We began with a minibinder of 74 residues, which sat with a beta sheet against its target, a bacterial phosphoesterase, and ran the edge of that sheet alongside one of the target's own strands.

The starting design was: MNYYEFNLPYIKLLKDSDGDVYLIGRDAKSVIYVEKLDGKEEKALKLLEEHKDYLKNPENITEETFEWLVKEIQ

The target, which may be one domain of a larger protein, was: MKIAIMSDSHDHVPHLRAAVLHCNAFGITMIIHCGDLISPFMLDELAAFNGPVHLIYGNNAGDQHLISQWCGTRFPTITHHGTFGAVEAAGRRLAFDHYPQLARGLASQGSFDVVCCGHNHMYKVEKIGNTLLVNPGELLGKDGQPTFCVIDCASLAAERVEVGAALGS

Backbone model:
């Protein structure tokens, strides 16, 4: 089972759409988005994924009322967890928190196999004890190349995926 | 509903439910490419089938190959 970890897409439709199209085409079965999805219309892009999406708020949360209202209703495949979330997939325990310092604290507790974050737009994968701490970088692409991460749940291998050519809106 | 007119491991032709056609690629360095084609679906499929043996090799799926395919189709 392969899971896509992404973050900080803001309002960049072409990059988020390309990432979702890739996930559908390349055997990804779950998306975890670690926050800074800003405008509610970006939910349409996530909803195009052919599987469950798990979403949290970041520091740039946009219209939080409308985003929270539409997840699970207008967009039944998108579960919004608020500011922190956790799921189990293929026998692995995954947690997600937008802020790297909080995610590092969670990883240090040893309660999860993977802890995901975002915020600082910097792709980084590191191991803390037996826990993989993943920052997928940013889909916005402001501070570098737009990236996300693919986790193989069987091996916990992390693959950096870069968005090269993206669609116009 | 999405439908794959051409479906190799590293290069795919997608037709969505609105009739829009996308060329989707992934190179050996895990860089992804997605282009909406403003051309004929039939021409795209024919070109991809003609080069199928070349496109099966992941080392051949590069930014240059992807751009060449888009240019030939458009």
């Amino acid at each position: 089972m392969k899971i896509a970890i992404m973050s900080d897409s803001h309002d960049h439709v072409p990059h988020l759409r390309a990432a979702v199209l890739h996930c559908n085409a390349f055997g990804i079965t779950m998306i975890i988005h670690c926050g800074d999805l800003i405008s509610p219309f970006m939910l349409d892009e996530l909803a195009a994924f052919n599987g469950p999406v798990h979403l949290i708020y970041g520091n740039n949360a946009g219209d939080q009322h409308l985003i929270s209202q539409w997840c699970g209703t207008r967009f039944p495949t998108i579960t919004h967890h608020g500011t922190f979330g956790a799921v189990e997939a293929a026998g692995r325990r995954l947690a997600f928190d937008h802020y790297p310092q909080l995610a590092r604290g969670l990883a240090s507790q040893g309660s999860f196999d993977v802890v995901c974050c975002g915020h600082n737009h910097m792709y980084k994968v590191e191991k803390i004890g037996n826990t993989l701490l993943v920052n997928p970088g940013e889909l916005l692409g402001k501070d570098g190349q737009p990236t996300f991460c693919v986790i193989d749940c069987a091996s916990l291998a992390a693959e950096r995926v870069e968005v090269g050519a993206a669609l116009g809106s | 509903m999405n439908y794959y007119e051409f479906n190799l491991p590293y290069i795919k032709l997608l037709k969505d439910s609105d009739g829009d056609v996308y060329l989707i690629g992934r190179d050996a360095k895990s860089v992804i490419y997605v282009e909406k084609l403003d051309g004929k679906e039939e021409k795209a499929l024919k070109l991809l089938e003609e080069h199928k043996d070349y496109l099966k090799n992941p080392e051949n799926i590069t930014e240059e190959t992807f751009e060449w395919l888009v240019k030939e189709i458009q």

All the structures and outcomes here were computed predictions, and none was tested at the bench.

The binder's fourth strand formed the seam. Its S30, I32 and V34 made backbone hydrogen bonds along the target stretch from E162 to A165, and the I32 side chain lay among target H22, F148 and V163. Farther across the sheet, binder Y4, K12, Y22 and I24 covered a target helix around L21 and A25, while binder R26 formed a salt bridge with target E159. From there, a script chose mutations, making each on the best design so far and comparing the candidate with it.

The first candidate carried I32V, and its predicted binding went down sharply. The binder's isoleucine had reached target H22, F148 and V163, but with valine the binder could not be placed reliably, so there were no new contacts to read. Valine keeps the branched shape and is one carbon smaller, which suggested that the starting interface depended on filling this pocket.

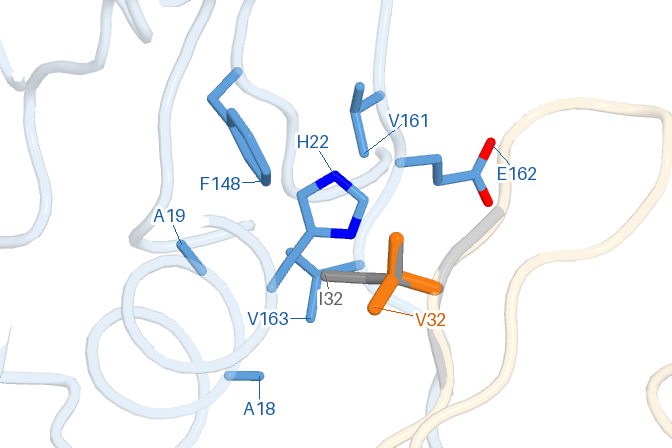
Binder mutation I32V near target H22, F148 and V163, with the old side chain in gray, the new one in orange and target residues in blue. These views use one predicted model apiece and draw its polar contacts as dashes; the text goes by what most predictions agree on, which may be fewer bonds.

Next came V34I, whose modelled affinity sank far below that of the starting design. Binder V34 had rested against target A18 and L167, with its backbone bonded to A165. The candidate had no dependable pose. One possible reading was that the extra carbon crowded this end of the paired strands.

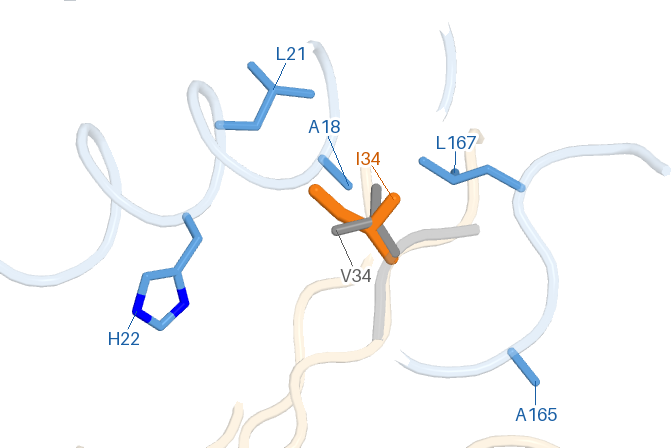
Binder mutation V34I beside target A18, A165 and L167.

Adding V31S to the binder was expected to make binding much weaker. The valine had leaned on target E162, and with serine the arrangement of the complex became uncertain. Valine favors the extended shape of a strand more than serine does, so the mutation may have cost both a contact and some stiffness along the seam.

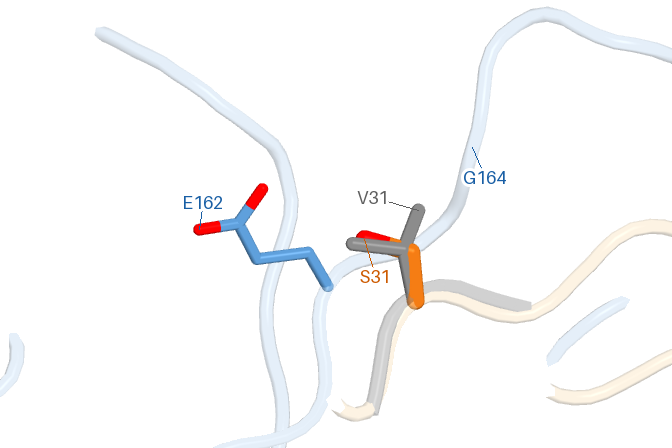
Binder mutation V31S with target E162 and G164.

Introducing V31N lowered predicted binding by a wide margin. Again the valine that touched target E162 was gone, and again no trustworthy complex emerged. Asparagine is closer to valine in size, but it is polar and a poor strand former, so the same explanation seemed plausible.

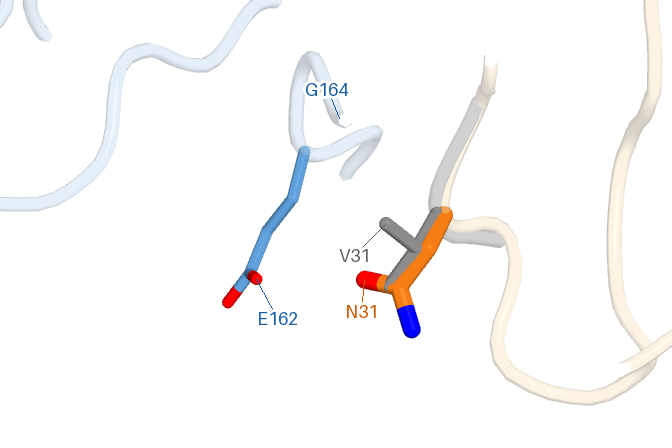
Binder mutation V31N with target E162 and G164.

What happened with R26Q was that computed binding went up a great deal. On the binder's third strand, arginine had touched target H22 and F26 and formed the salt bridge to E159. Glutamine stayed against those rings and met E159 with a hydrogen bond, while binder I24 gained a contact with target L21. A surface salt bridge is not always worth much, because charged groups give up water to form it and a long side chain gives up freedom. The shorter, neutral glutamine may also have let the sheet settle better on the helix. This became the best design so far, and R26Q was carried forward.

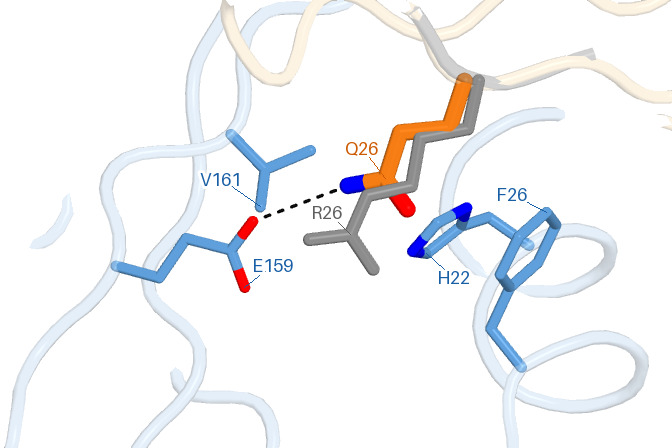
Binder mutation R26Q among target H22, F26 and E159.

The V31T candidate's predicted affinity fell below that of the new best design. Threonine touched target E162 just as valine had, so the contacts did not explain the drop. It has nearly valine's shape and suits strands, but swaps a methyl for a hydroxyl. Taken with serine and asparagine, that hinted that nonpolar character mattered here, beyond any strand preference.

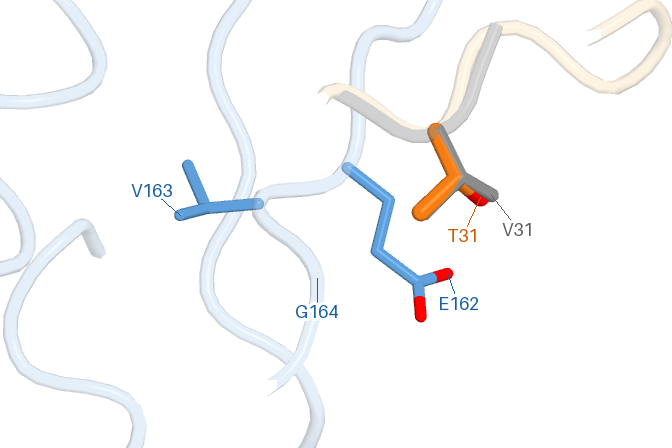
Binder mutation V31T alongside target E162, V163 and G164.

Putting P9L into a binder loop was predicted to weaken binding. Proline had only grazed target F26, and leucine did no more, leaving no explanation at the interface. Proline restricts the backbone, so it may have been helping the loop hold its shape.

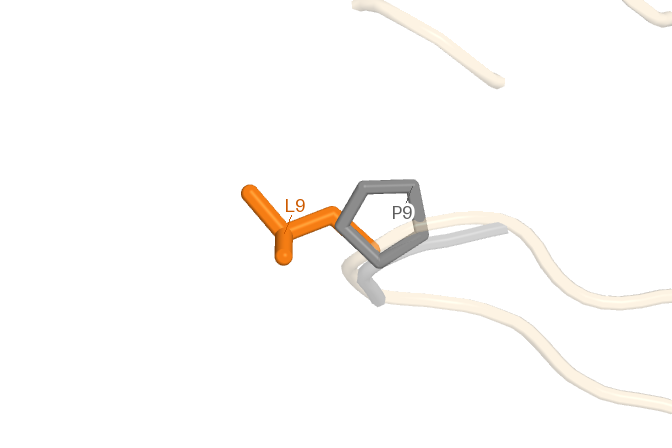
Binder mutation P9L, with no target residue near enough to be drawn.

Introducing I32F greatly reduced modelled binding. In the best design so far, the isoleucine nestled among target H22, F148, V161 and V163. Phenylalanine kept H22 and the backbone bonds to target E162 and G164, but traded the other side-chain partners for A18 and F26. The rigid ring apparently did not fit the pocket and turned toward the helix, and intact strand pairing was not enough to compensate.

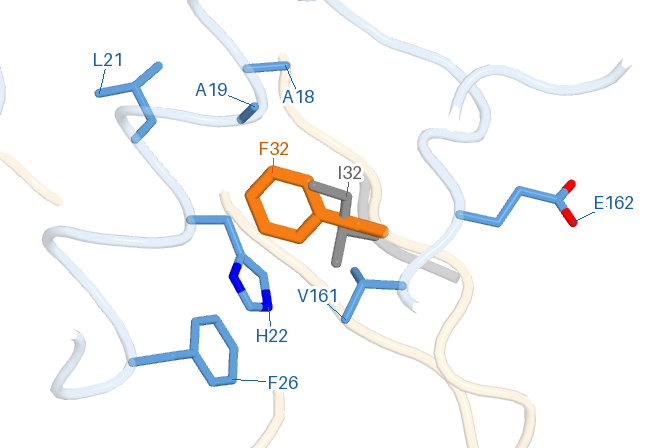
Binder mutation I32F with target A18, H22, F26 and V161.

With Y4F, on the binder's first strand, predicted binding stayed about where it was. Tyrosine had lain on target A25 and hydrogen-bonded to the backbone of N24 and A25. Phenylalanine, lacking the hydroxyl, kept only the packing. Those bonds therefore seemed to add little, perhaps because water could serve the target backbone just as well. The mutation was not kept.

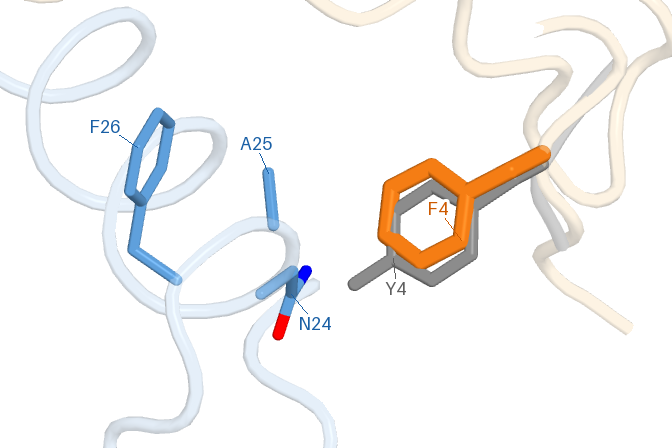
Binder mutation Y4F near target N24, A25 and F26.

For K12F, on the second strand, computed affinity landed far below that of the best design so far. Both lysine and phenylalanine contacted target A25 and F26, yet elsewhere binder I32 lost touch with target V161. A flexible lysine can lay its carbon chain along a surface, whereas a bulky ring may have nudged the sheet and disturbed the pocket.

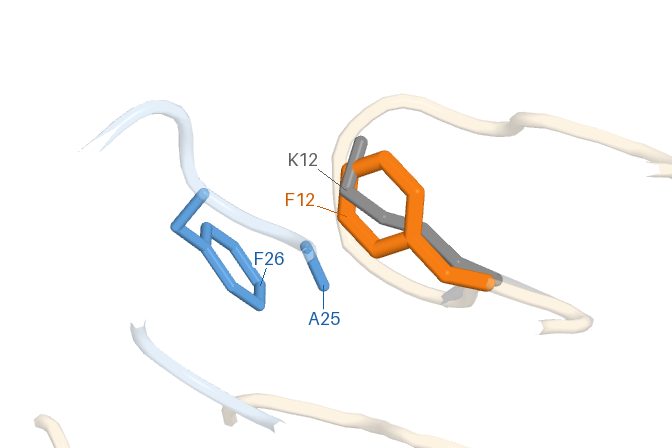
Binder mutation K12F against target A25 and F26.

Adding Y4V was expected to make binding tighter. Valine gave up the tyrosine's hydrogen bonds to the target backbone but still sat on target A25. Nearby, binder L14 gained a contact with target L21, and binder I24 lost its contact with A25. Since removing only the hydroxyl had changed little, the benefit probably came from replacing the ring with a compact, strand-friendly side chain that let the sheet reseat. Y4V joined R26Q in the best design so far.

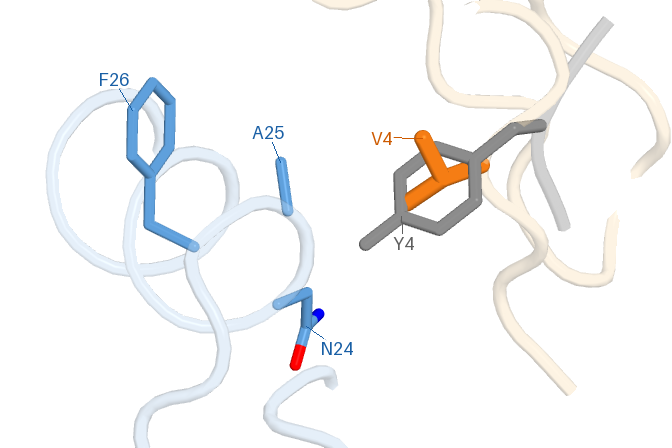
Binder mutation Y4V near target N24, A25 and F26.

Introducing Q26I cut predicted binding severely. Isoleucine kept the glutamine's contact with target F26 but could not hydrogen-bond to E159. Binder L14 also left target L21, and binder I32 exchanged target V161 for A18. Arginine had engaged E159 too and still trailed glutamine, so the position seemed to favor a polar partner of moderate length and no charge.

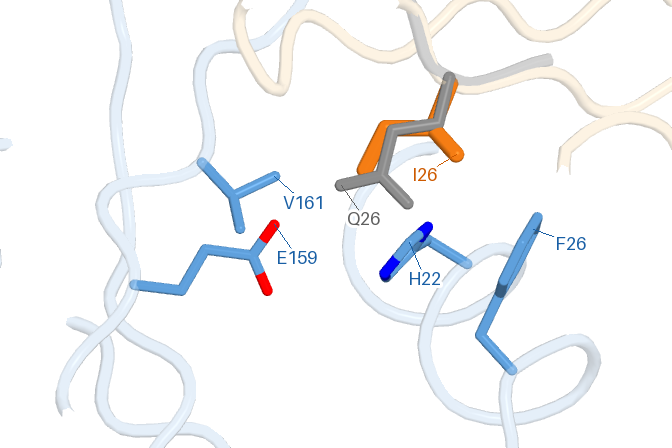
Binder mutation Q26I among target F26, E159 and V161.

What happened with N2S, in the loop at the binder's amino terminus, was that modelled binding went up. Asparagine had touched target N24. Serine preserved that contact and added a hydrogen bond, through the backbone, to target N50, while binder M1 came to rest against N50 as well. The smaller side chain may have allowed the end of the chain to draw closer. N2S was carried forward with Y4V and R26Q.

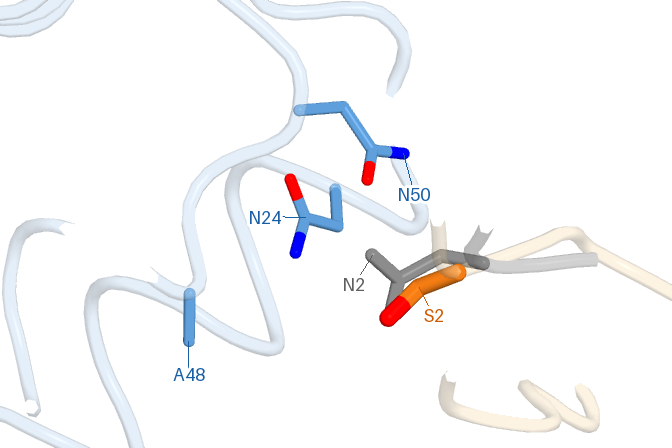
Binder mutation N2S with target N24, A48 and N50.

The I32K candidate's expected affinity dropped far beneath that of this updated design. Where isoleucine had filled the space among target H22, F148, V161 and V163, lysine left the binder with no convincing placement. The likely difficulty was the cost of burying a charge in largely nonpolar surroundings.

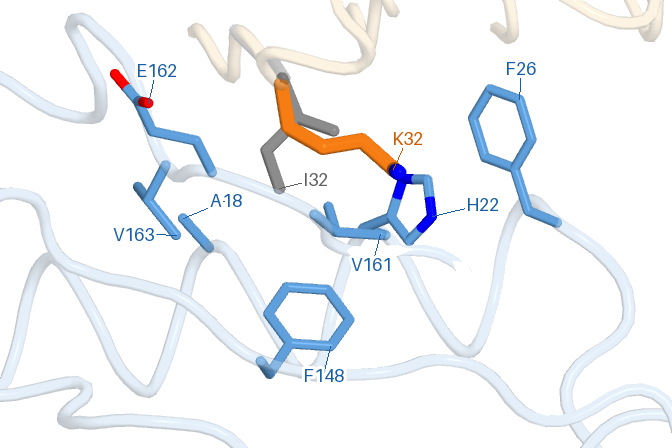
Binder mutation I32K, laid onto the earlier design's pose, among target H22, F148, V161 and V163.

Adding I32Y was predicted to make binding much weaker. Here too, the isoleucine's well-defined pocket contacts gave way to an uncertain complex. Tyrosine presumably brought the same awkward bulk as phenylalanine, along with a hydroxyl in need of a partner.

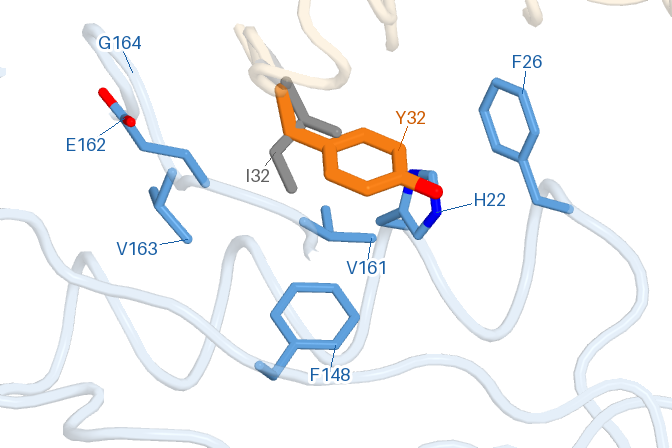
Binder mutation I32Y, overlaid on the earlier design's pose, with target H22, F148, V161 and V163.

Introducing S30A left computed binding essentially intact. Alanine still touched target E159 and kept the backbone bond to E162, but the serine's hydrogen bond to E159 disappeared, as did the one from binder Q26. That tempered the reading of Q26I: if bonding to E159 could go at so little cost, isoleucine's branched shape and the shifted packing may have been the larger problem. The design retained S30.

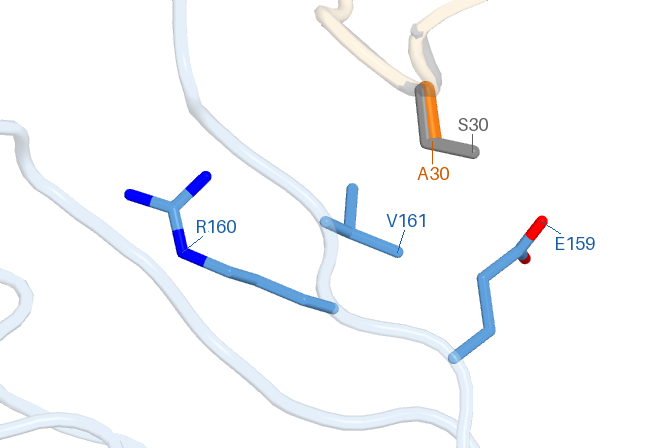
Binder mutation S30A beside target E159, R160 and V161.

When I32V came up again, now alongside N2S, Y4V and R26Q, predicted binding went down. This time the drop was less severe and the complex was readable. Valine held the backbone bonds to target E162 and G164 and touched H22 and V161, but no longer reached F148 or V163. The improved interface apparently kept the binder in place even with the pocket underfilled. Isoleucine stayed.

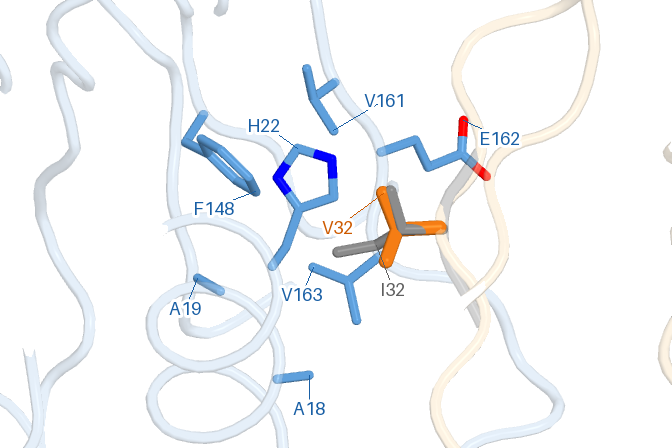
Binder mutation I32V with target H22, F148, V161 and V163.

The best design overall thus carried N2S, Y4V and R26Q. It had a confidently modelled interface and was predicted to bind far better than the start.

Its sequence was: MSYVEFNLPYIKLLKDSDGDVYLIGQDAKSVIYVEKLDGKEEKALKLLEEHKDYLKNPENITEETFEWLVKEIQ

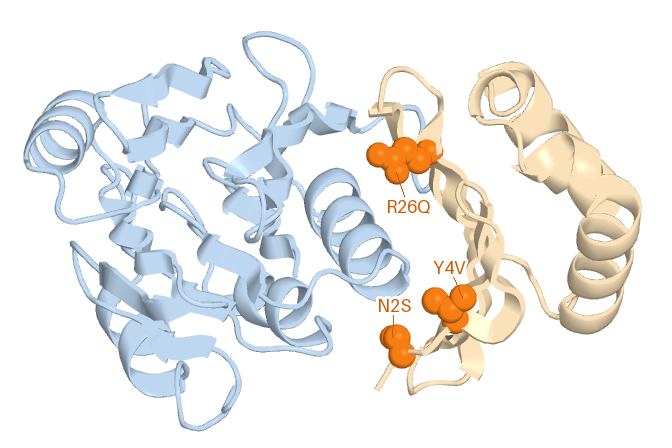
The whole final complex, with the target in pale blue, the binder in pale orange and the side chains that differ from the start as orange spheres.

So what did this target want from a binder? The predictions favored an edge strand paired with the target backbone at E162 and G164, with isoleucine at binder position 32 filling the pocket of target H22, F148, V161 and V163. The shorter, aromatic and charged replacements all fared worse there. On the same strand, they favored valine over polar side chains at position 31, and valine over the larger isoleucine at 34. Position 30 accepted either serine or alanine.

Across the rest of the binder, the predictions favored modest side chains: glutamine at 26 beside target F26 and E159, valine at 4 on target A25, and serine at 2 near target N24 and N50. They argued against arginine or isoleucine at 26, phenylalanine in place of the lysine at 12, and leucine in place of the loop proline at 9. Each predicted gain came from a smaller side chain outside the pairing strand, suggesting that a close fit against this target counted for more than any particular salt bridge or side-chain hydrogen bond.